# A nanobody against ribonuclease VapC

An arginine stood out from a helix of ribonuclease VapC, from Pseudomonadota, beside a leucine-rich surface and a loop carrying two aspartates. This was the site addressed by the nanobody below. All structures and outcomes here were computed, and none was measured at the bench.

Target: MIAVDTNVLVRLLVGDDLTQRERAAALFAQAEAIFIAKTVLLESAWVLQSAYAFPRTDVADALGKLAGLPNVVVEDAERVAQALGHAQRGVDVADALHVASSSEAETFYTFDQRLIRQAGAQGLVIAEPPHQSG

Starting nanobody: QVQLQESGGGLVQPGGSLRLSCSASGSLSSINAMGWYRQALGKQRELVANILTKGITSYIDSVKGRFTISRDNAKNMVYLQMNSLKPEDTAVYFCNAERLGGFVLGDGGGYWGQGTQVTVSS

Structure prediction before any mutation:
């Protein structure tokens, strides 16, 4: 089993360096198993959205398909699969990963109103921090 | 629902130049990159040059310094300027538009033109 970092994933998906894309593709085609850490998925989403300006839904779709490749093994696979499923339906990848990784908590606090409206995780309340009153 | 139309192919002597054009229409919002592929007789289609929506370009080694890919976003046009042409550049050239990860993932999420013939002969 091998592992890859964000740079390898970005070259594979984007193709802004065709030589490195071919090398990354060969690696994915030849390896029996490729491990991808949750932190690499998170960084990849950020790079694709911030540095390359891809729409969130395109990034979610690409990462979901990548994680679904038959020889790809993701860290915390069950929670990551749930997160990428939500991301493919419109939740930001980073938010989906944060929520999915917060199963120890009763409440997940955020100021992001879209995320609060999209909340559907069982057993986890997603809410805005309370206003302070006197 | 992307439609691509190539033009500009033809017959040229070694050392000559051609400029290929690709007109894109339809739903372009999900397109990551446009590029040129070529297929010589009896060979597999190969990527030649790629240009991302943000303008980053990339080339295969055999055409670096001779070919230049460019884009006019206002007209939805992509161009391939081919200089110092060699007989080994003879191929049908295809314009391609791909979604993010379309090169390696799944059903290949790409759109293709019909191709334009480039022939370099002495």
């Amino acid at each position: 089993m091998i592992a890859v970092d964000t740079n390898v994933l970005v070259r594979l998906l984007v193709g802004d360096d065709l030589t490195q894309r071919e090398r990354a593709a060969a690696l994915f085609a030849q390896a029996e198993a490729i491990f991808i850490a949750k932190t690499v998925l998170l960084e990849s989403a950020w790079v694709l959205q911030s540095a390359y300006a891809f729409p969130r839904t395109d990034v979610a779709d690409a990462l979901g398909k990548l994680a679904g490749l038959p020889n790809v093994v993701v860290e915390d696979a069950e929670r990551v699969a749930q997160a990428l499923g939500h991301a493919q339906r419109g939740v930001d990848v980073a938010d989906a990963l944060h929520v999915a990784s917060s199963s120890e908590a009763e409440t997940f606090y955020t100021f992001d109103q879209r995320l609060i409206r999209q909340a559907g995780a069982q057993g986890l309340v997603i809410a805005e921090p309370p206003h302070q009153s006197g | 629902q992307v439609q691509l139309q190539e033009s500009g192919g033809g017959l040229v002597q070694p050392g000559g130049s051609l400029r290929l054009s690709c007109s894109a229409s339809g739903s372009l919002s999900s397109i990551n990159a446009m590029g040129w592929y070529r297929q010589a007789l009896g060979k597999q289609r190969e990527l030649v040059a790629n240009i991302l929506t943000k303008g980053i370009t990339s080339y295969i080694d055999s055409v670096k310094g001779r070919f230049t890919i460019s884009r006019d976003n206002a007209k939805n046009m992509v161009y391939l300027q081919m200089n110092s042409l060699k007989p080994e550049d003879t191929a049908v050239y295809f314009c391609n538009a791909e979604r993010l990860g379309g090169f390696v993932l799944g059903d290949g999420g790409g759109y293709w033109g019909q191709g334009t013939q480039v022939t370099v002969s002495s």

Numbering runs sequentially along each chain, without an antibody scheme. At the start, the binder's CDR3 lay against the target's helical leucines and R21, while CDR2 followed target residues V14 to L18. Each round altered the parent sequence, meaning the best design up to that point.

## Round 1: K54→N + S58→A

K54→N + S58→A, both in CDR2, scored above the starting design and became the parent sequence. K54 had hydrogen-bonded to the backbone of target A51 and leaned on Y52, whereas asparagine only grazed them. Alanine gave up serine's backbone hydrogen bond to target L18 but packed against D16 as well as L18. Closer nonpolar packing may have helped, though neither substitution was tested alone.

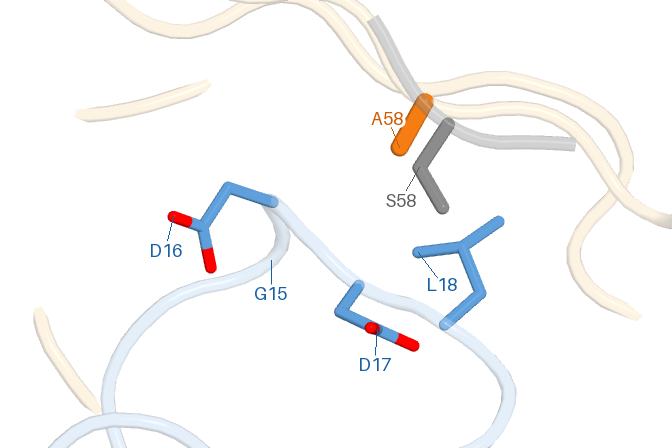
S58→A beside target G15, D16, D17 and L18, with the old side chain gray, the new one orange and target residues blue. These views use one predicted model apiece and draw its polar contacts as dashes; the text goes by what most predictions agree on, which may be fewer bonds.

## Round 2: I56→R + L105→F

I56→R + L105→F scored about level with the parent sequence, which stayed. In CDR2, arginine exchanged packing on target D16 for a hydrogen bond to the A51 backbone. In CDR3, phenylalanine kept leucine's contacts with target L13, A62, K65 and L66 but missed L69. Gains and losses may have cancelled.

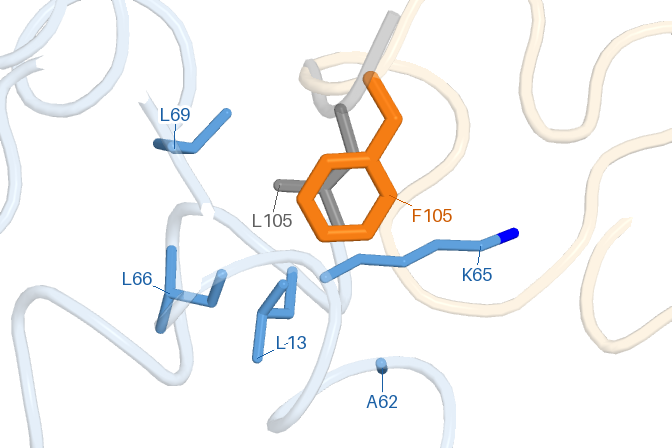
L105→F among target L13, A62, K65, L66 and L69.

## Round 3: A33→S + G110→Q

The pair A33→S + G110→Q, in CDR1 and CDR3 respectively, scored above the parent sequence and was carried forward. Neither position touched the target consistently, before or after, and binder L52 and L105 each lost some packing. The contacts did not explain the gain.

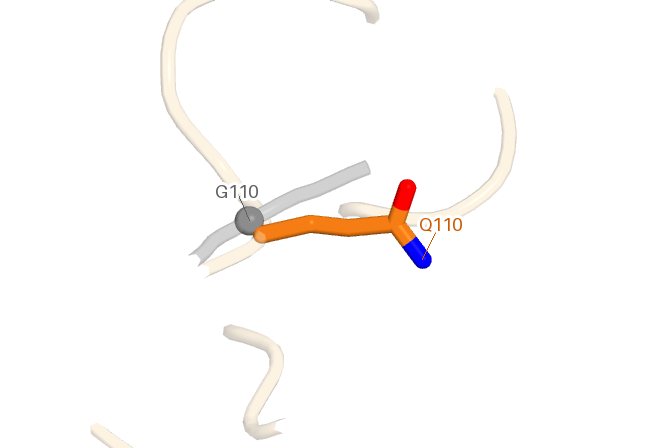
G110→Q, with no target residue near enough to be drawn.

## Round 4: F103→E

With F103→E in CDR3, the design scored below the parent sequence and was dropped. Phenylalanine had rested against target R21, and glutamate kept that contact while adding a salt bridge. An aromatic face may suit this arginine better than another charge, particularly as binder E98 already paired with it.

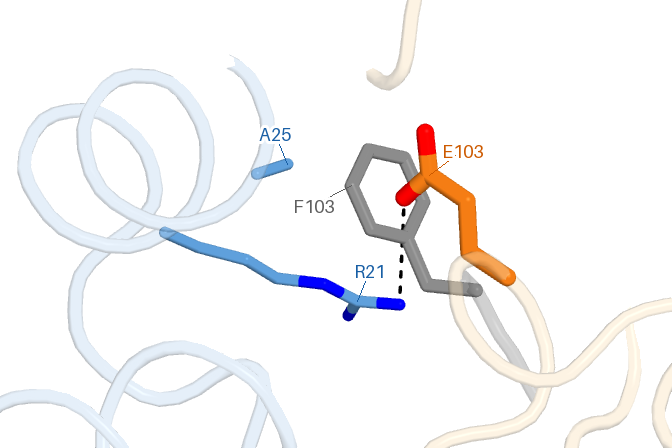
F103→E beside target R21 and A25.

## Round 5: L52→N + L100→P

L52→N + L100→P scored far below the parent sequence. L52 in CDR2 had covered target V14, D16 and Y52, while L100 in CDR3 had nestled among target L13, L48, F54, V59 and A62. The variant could not be placed on the target with confidence. Losing two hydrophobic anchors, or constraining CDR3 with proline, could account for this.

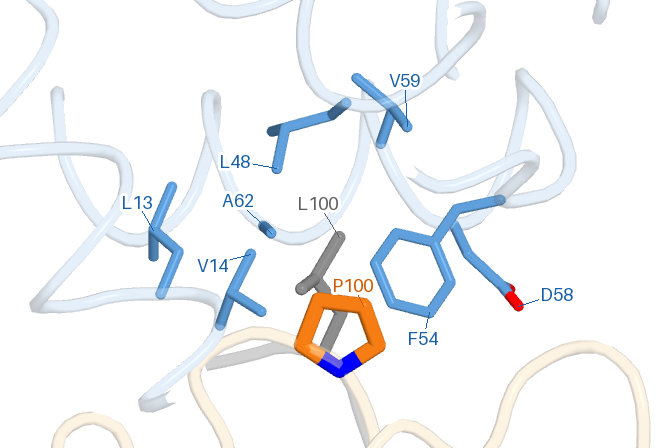
L100→P with target L13, V14, L48, F54, V59 and A62.

## Round 6: G101→A

G101→A, in CDR3, scored below the parent sequence. Glycine had made a backbone-to-backbone hydrogen bond with target L13. Alanine lost it and touched target A62, while binder L105 lost its packing on A62 and L66. Even a methyl group seemed enough to shift the loop.

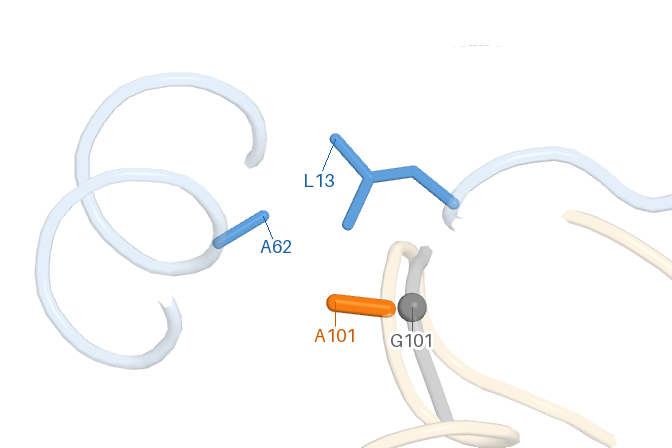
G101→A near target L13 and A62.

## Round 7: G101→S

G101→S also scored below the parent sequence. Serine likewise traded the bond to target L13 for contact with A62, and binder L105 lost the same packing. The hydroxyl supplied no replacement bond, suggesting that the trouble lay in having a side chain at all.

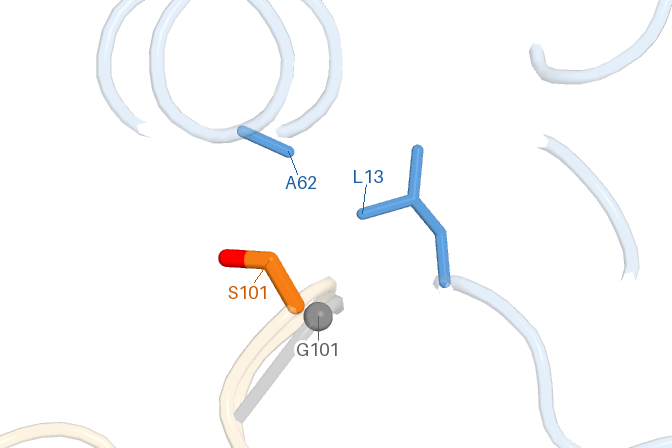
G101→S near target L13 and A62.

## Round 8: L52→F + F103→L

Together, L52→F + F103→L scored far below the parent sequence. F52 lay on target G15 and D16, without leucine's contacts to V14 and Y52, and binder N50 lost its hydrogen bond to the G15 backbone. L103 still touched target R21. The bulkier ring may have displaced CDR2, but the loss of an aromatic at 103 could also have contributed.

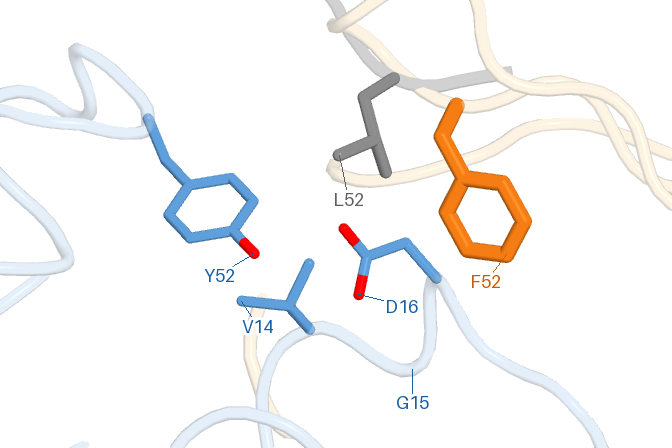
L52→F against target V14, G15, D16 and Y52.

## Round 9: R99→Y + F103→Q

The CDR3 pair R99→Y + F103→Q scored far below the parent sequence. R99 had formed a salt bridge with target D61, despite lying near the like charge of K65. Tyrosine lost that bridge and merely brushed K65. Q103 packed on target R21 and hydrogen-bonded to it, apparently too little to offset losing the bridge, the ring or both.

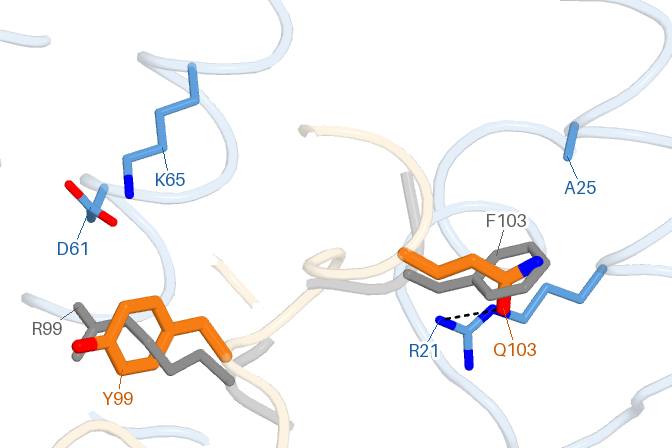
F103→Q and R99→Y with target R21, A25, D61 and K65.

## Round 10: N50→D + L105→V

N50→D + L105→V scored below the parent sequence. In CDR2, aspartate lost asparagine's hydrogen bond to the target G15 backbone, plausibly because a carboxylate cannot donate one. In CDR3, the shorter valine reached only target K65, where leucine had also met A62, L66 and L69. Either loss could have mattered.

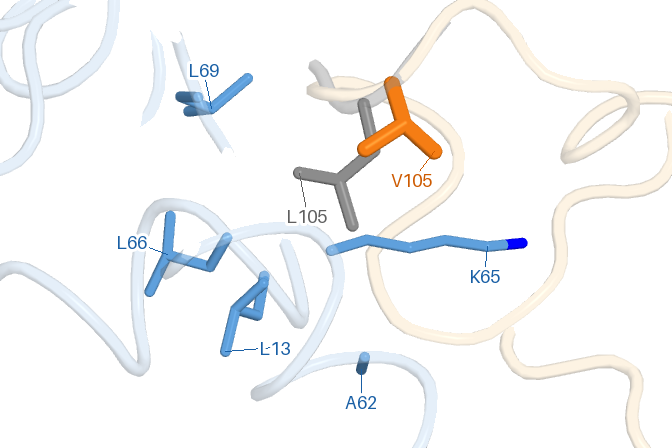
L105→V among target L13, A62, K65, L66 and L69.

## Round 11: N32→S

N32→S in CDR1 scored above the parent sequence and replaced it. Serine kept the packing on target F54 but dropped asparagine's hydrogen bond to target D58, while binder L105 regained contact with target L13. The smaller side chain may have let the neighboring loop settle more closely.

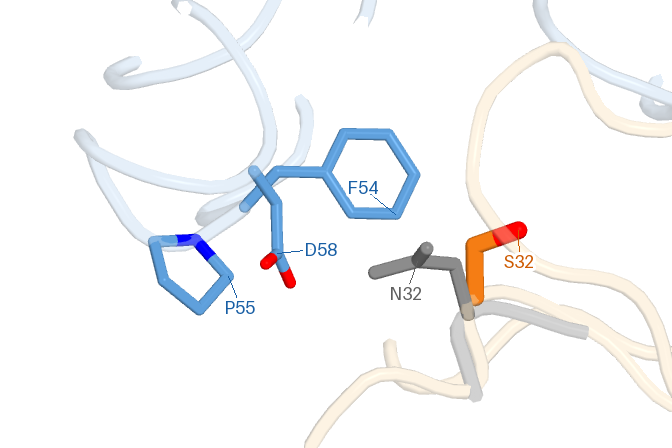
N32→S near target F54, P55 and D58.

## Round 12: A58→G + G101→R

The design carrying A58→G + G101→R scored far below the parent sequence. No reliable binding arrangement emerged, so there were no new contacts to read. Glycine in CDR2 removed the methyl that had met target D16 and L18, and arginine put a long side chain where CDR3 had bonded to the target L13 backbone. Rounds 6 and 7 made arginine a likely contributor.

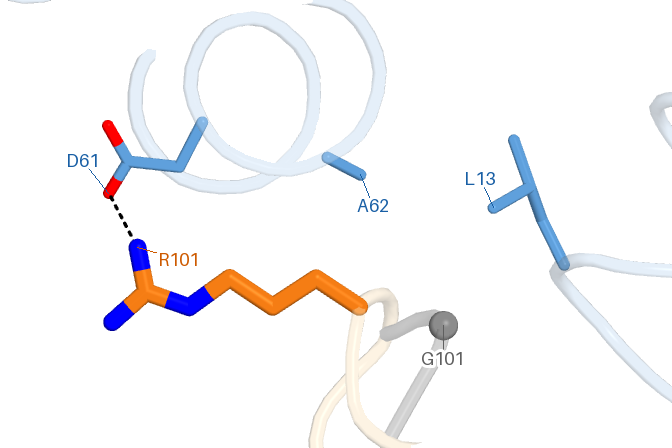
G101→R near target L13, D61 and A62.

## Round 13: S30→L

S30→L in CDR1 scored below the parent sequence. Serine had only skimmed target D58, and leucine found no lasting partner. Binder L100 lost contact with target L48, and L105 with L13 and A62, hinting at an indirect disturbance of CDR3.

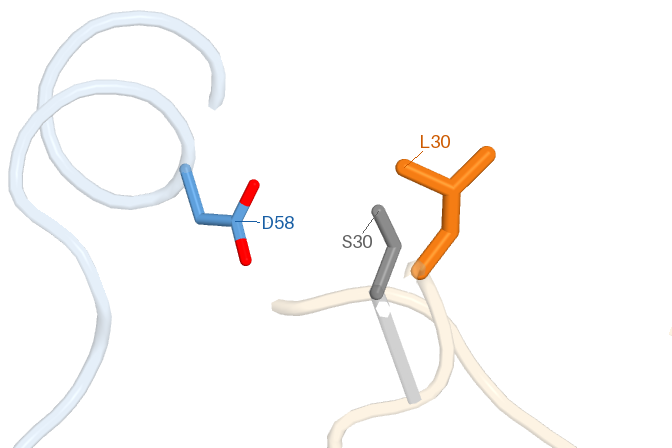
S30→L near target D58.

## Round 14: V104→D

Introducing V104→D in CDR3 gave a design that scored below the parent sequence. Both residues packed on target L12, so the chemistry of the contact probably mattered. A carboxylate is costly to strip of water against leucine, and it gained no compensating salt bridge.

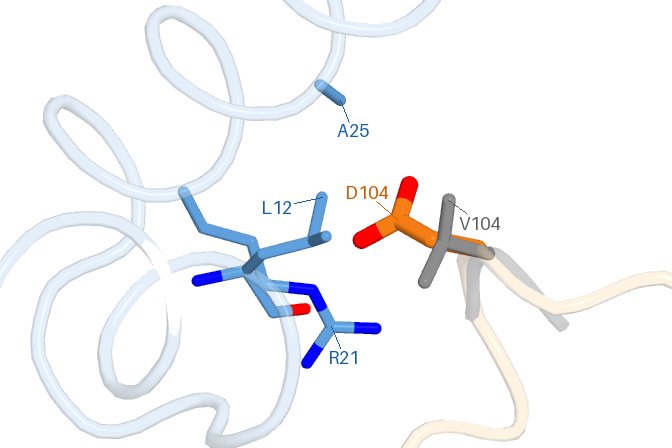
V104→D with target L12, R21 and A25.

## Round 15: G101→D

G101→D scored far below the parent sequence. Aspartate touched target A62 and formed a salt bridge with K65, but the backbone bond to L13 disappeared, and binder L100 and L105 both lost packing. As with alanine and serine, a side chain here appeared to unseat CDR3.

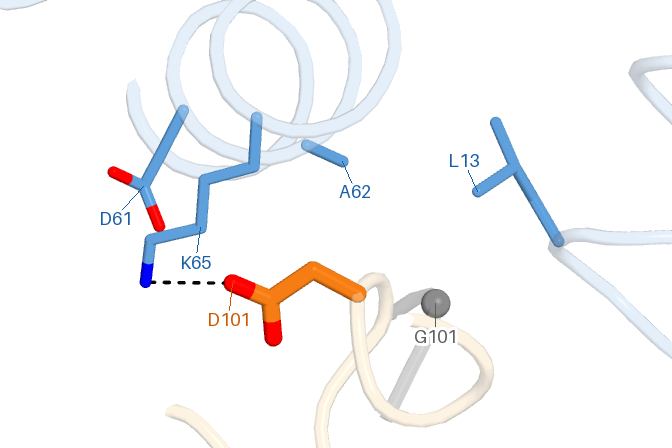
G101→D with target L13, D61, A62 and K65.

## Round 16: L52→H + N54→D

In CDR2, L52→H + N54→D scored far below the parent sequence. Histidine hydrogen-bonded to the backbone of target V14 and G15 but lost leucine's packing on V14 and Y52, and binder N50 lost its bond to G15. D54 packed on target Y52, which asparagine had only grazed, but brought a negative charge near target D16. Repulsion and poorer packing may both have contributed.

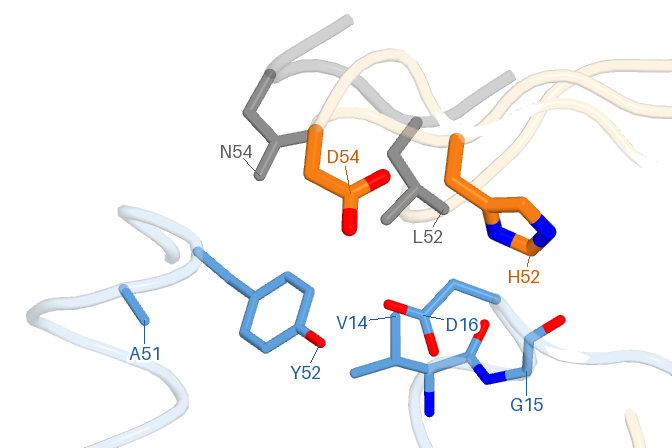
L52→H and N54→D with target V14, G15, D16, A51 and Y52.

## The final design

The best design came from round 11 and carried N32→S + A33→S + K54→N + S58→A + G110→Q. It scored far above the start, with a confidently predicted interface.

Final nanobody: QVQLQESGGGLVQPGGSLRLSCSASGSLSSISSMGWYRQALGKQRELVANILTNGITAYIDSVKGRFTISRDNAKNMVYLQMNSLKPEDTAVYFCNAERLGGFVLGDGGQYWGQGTQVTVSS

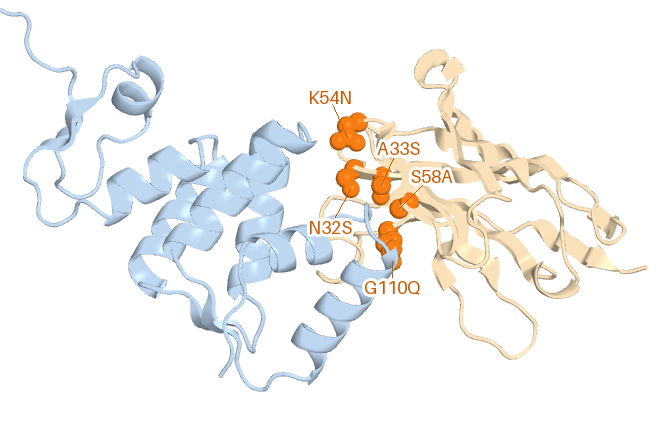
The whole final complex, with the target pale blue, the binder pale orange and side chains differing from the start as orange spheres.

## What this target wants

The predictions favored a hydrophobic CDR3: leucines at 100 and 105 against the target's helical patch, valine at 104 on target L12, and phenylalanine at 103 on target R21, which also paired with binder E98. Glycine at 101 allowed the backbone bond to target L13, which no tested replacement was seen to keep.

In CDR2, the favored arrangement had N50 bonding to the target G15 backbone, L52 covering target V14, D16 and Y52, and A58 joining framework L47 against target L18. The evidence for these CDR2 residues, and for L100 and L105, came from contacts and paired substitutions. In CDR1, serine was preferred to asparagine at 32, and to leucine at 30.

The predictions argued against a side chain at 101, acids at 103 or 104 and, less certainly, acids near target D16. New salt bridges and hydrogen bonds repeatedly failed to improve a design when they came at the expense of close fit.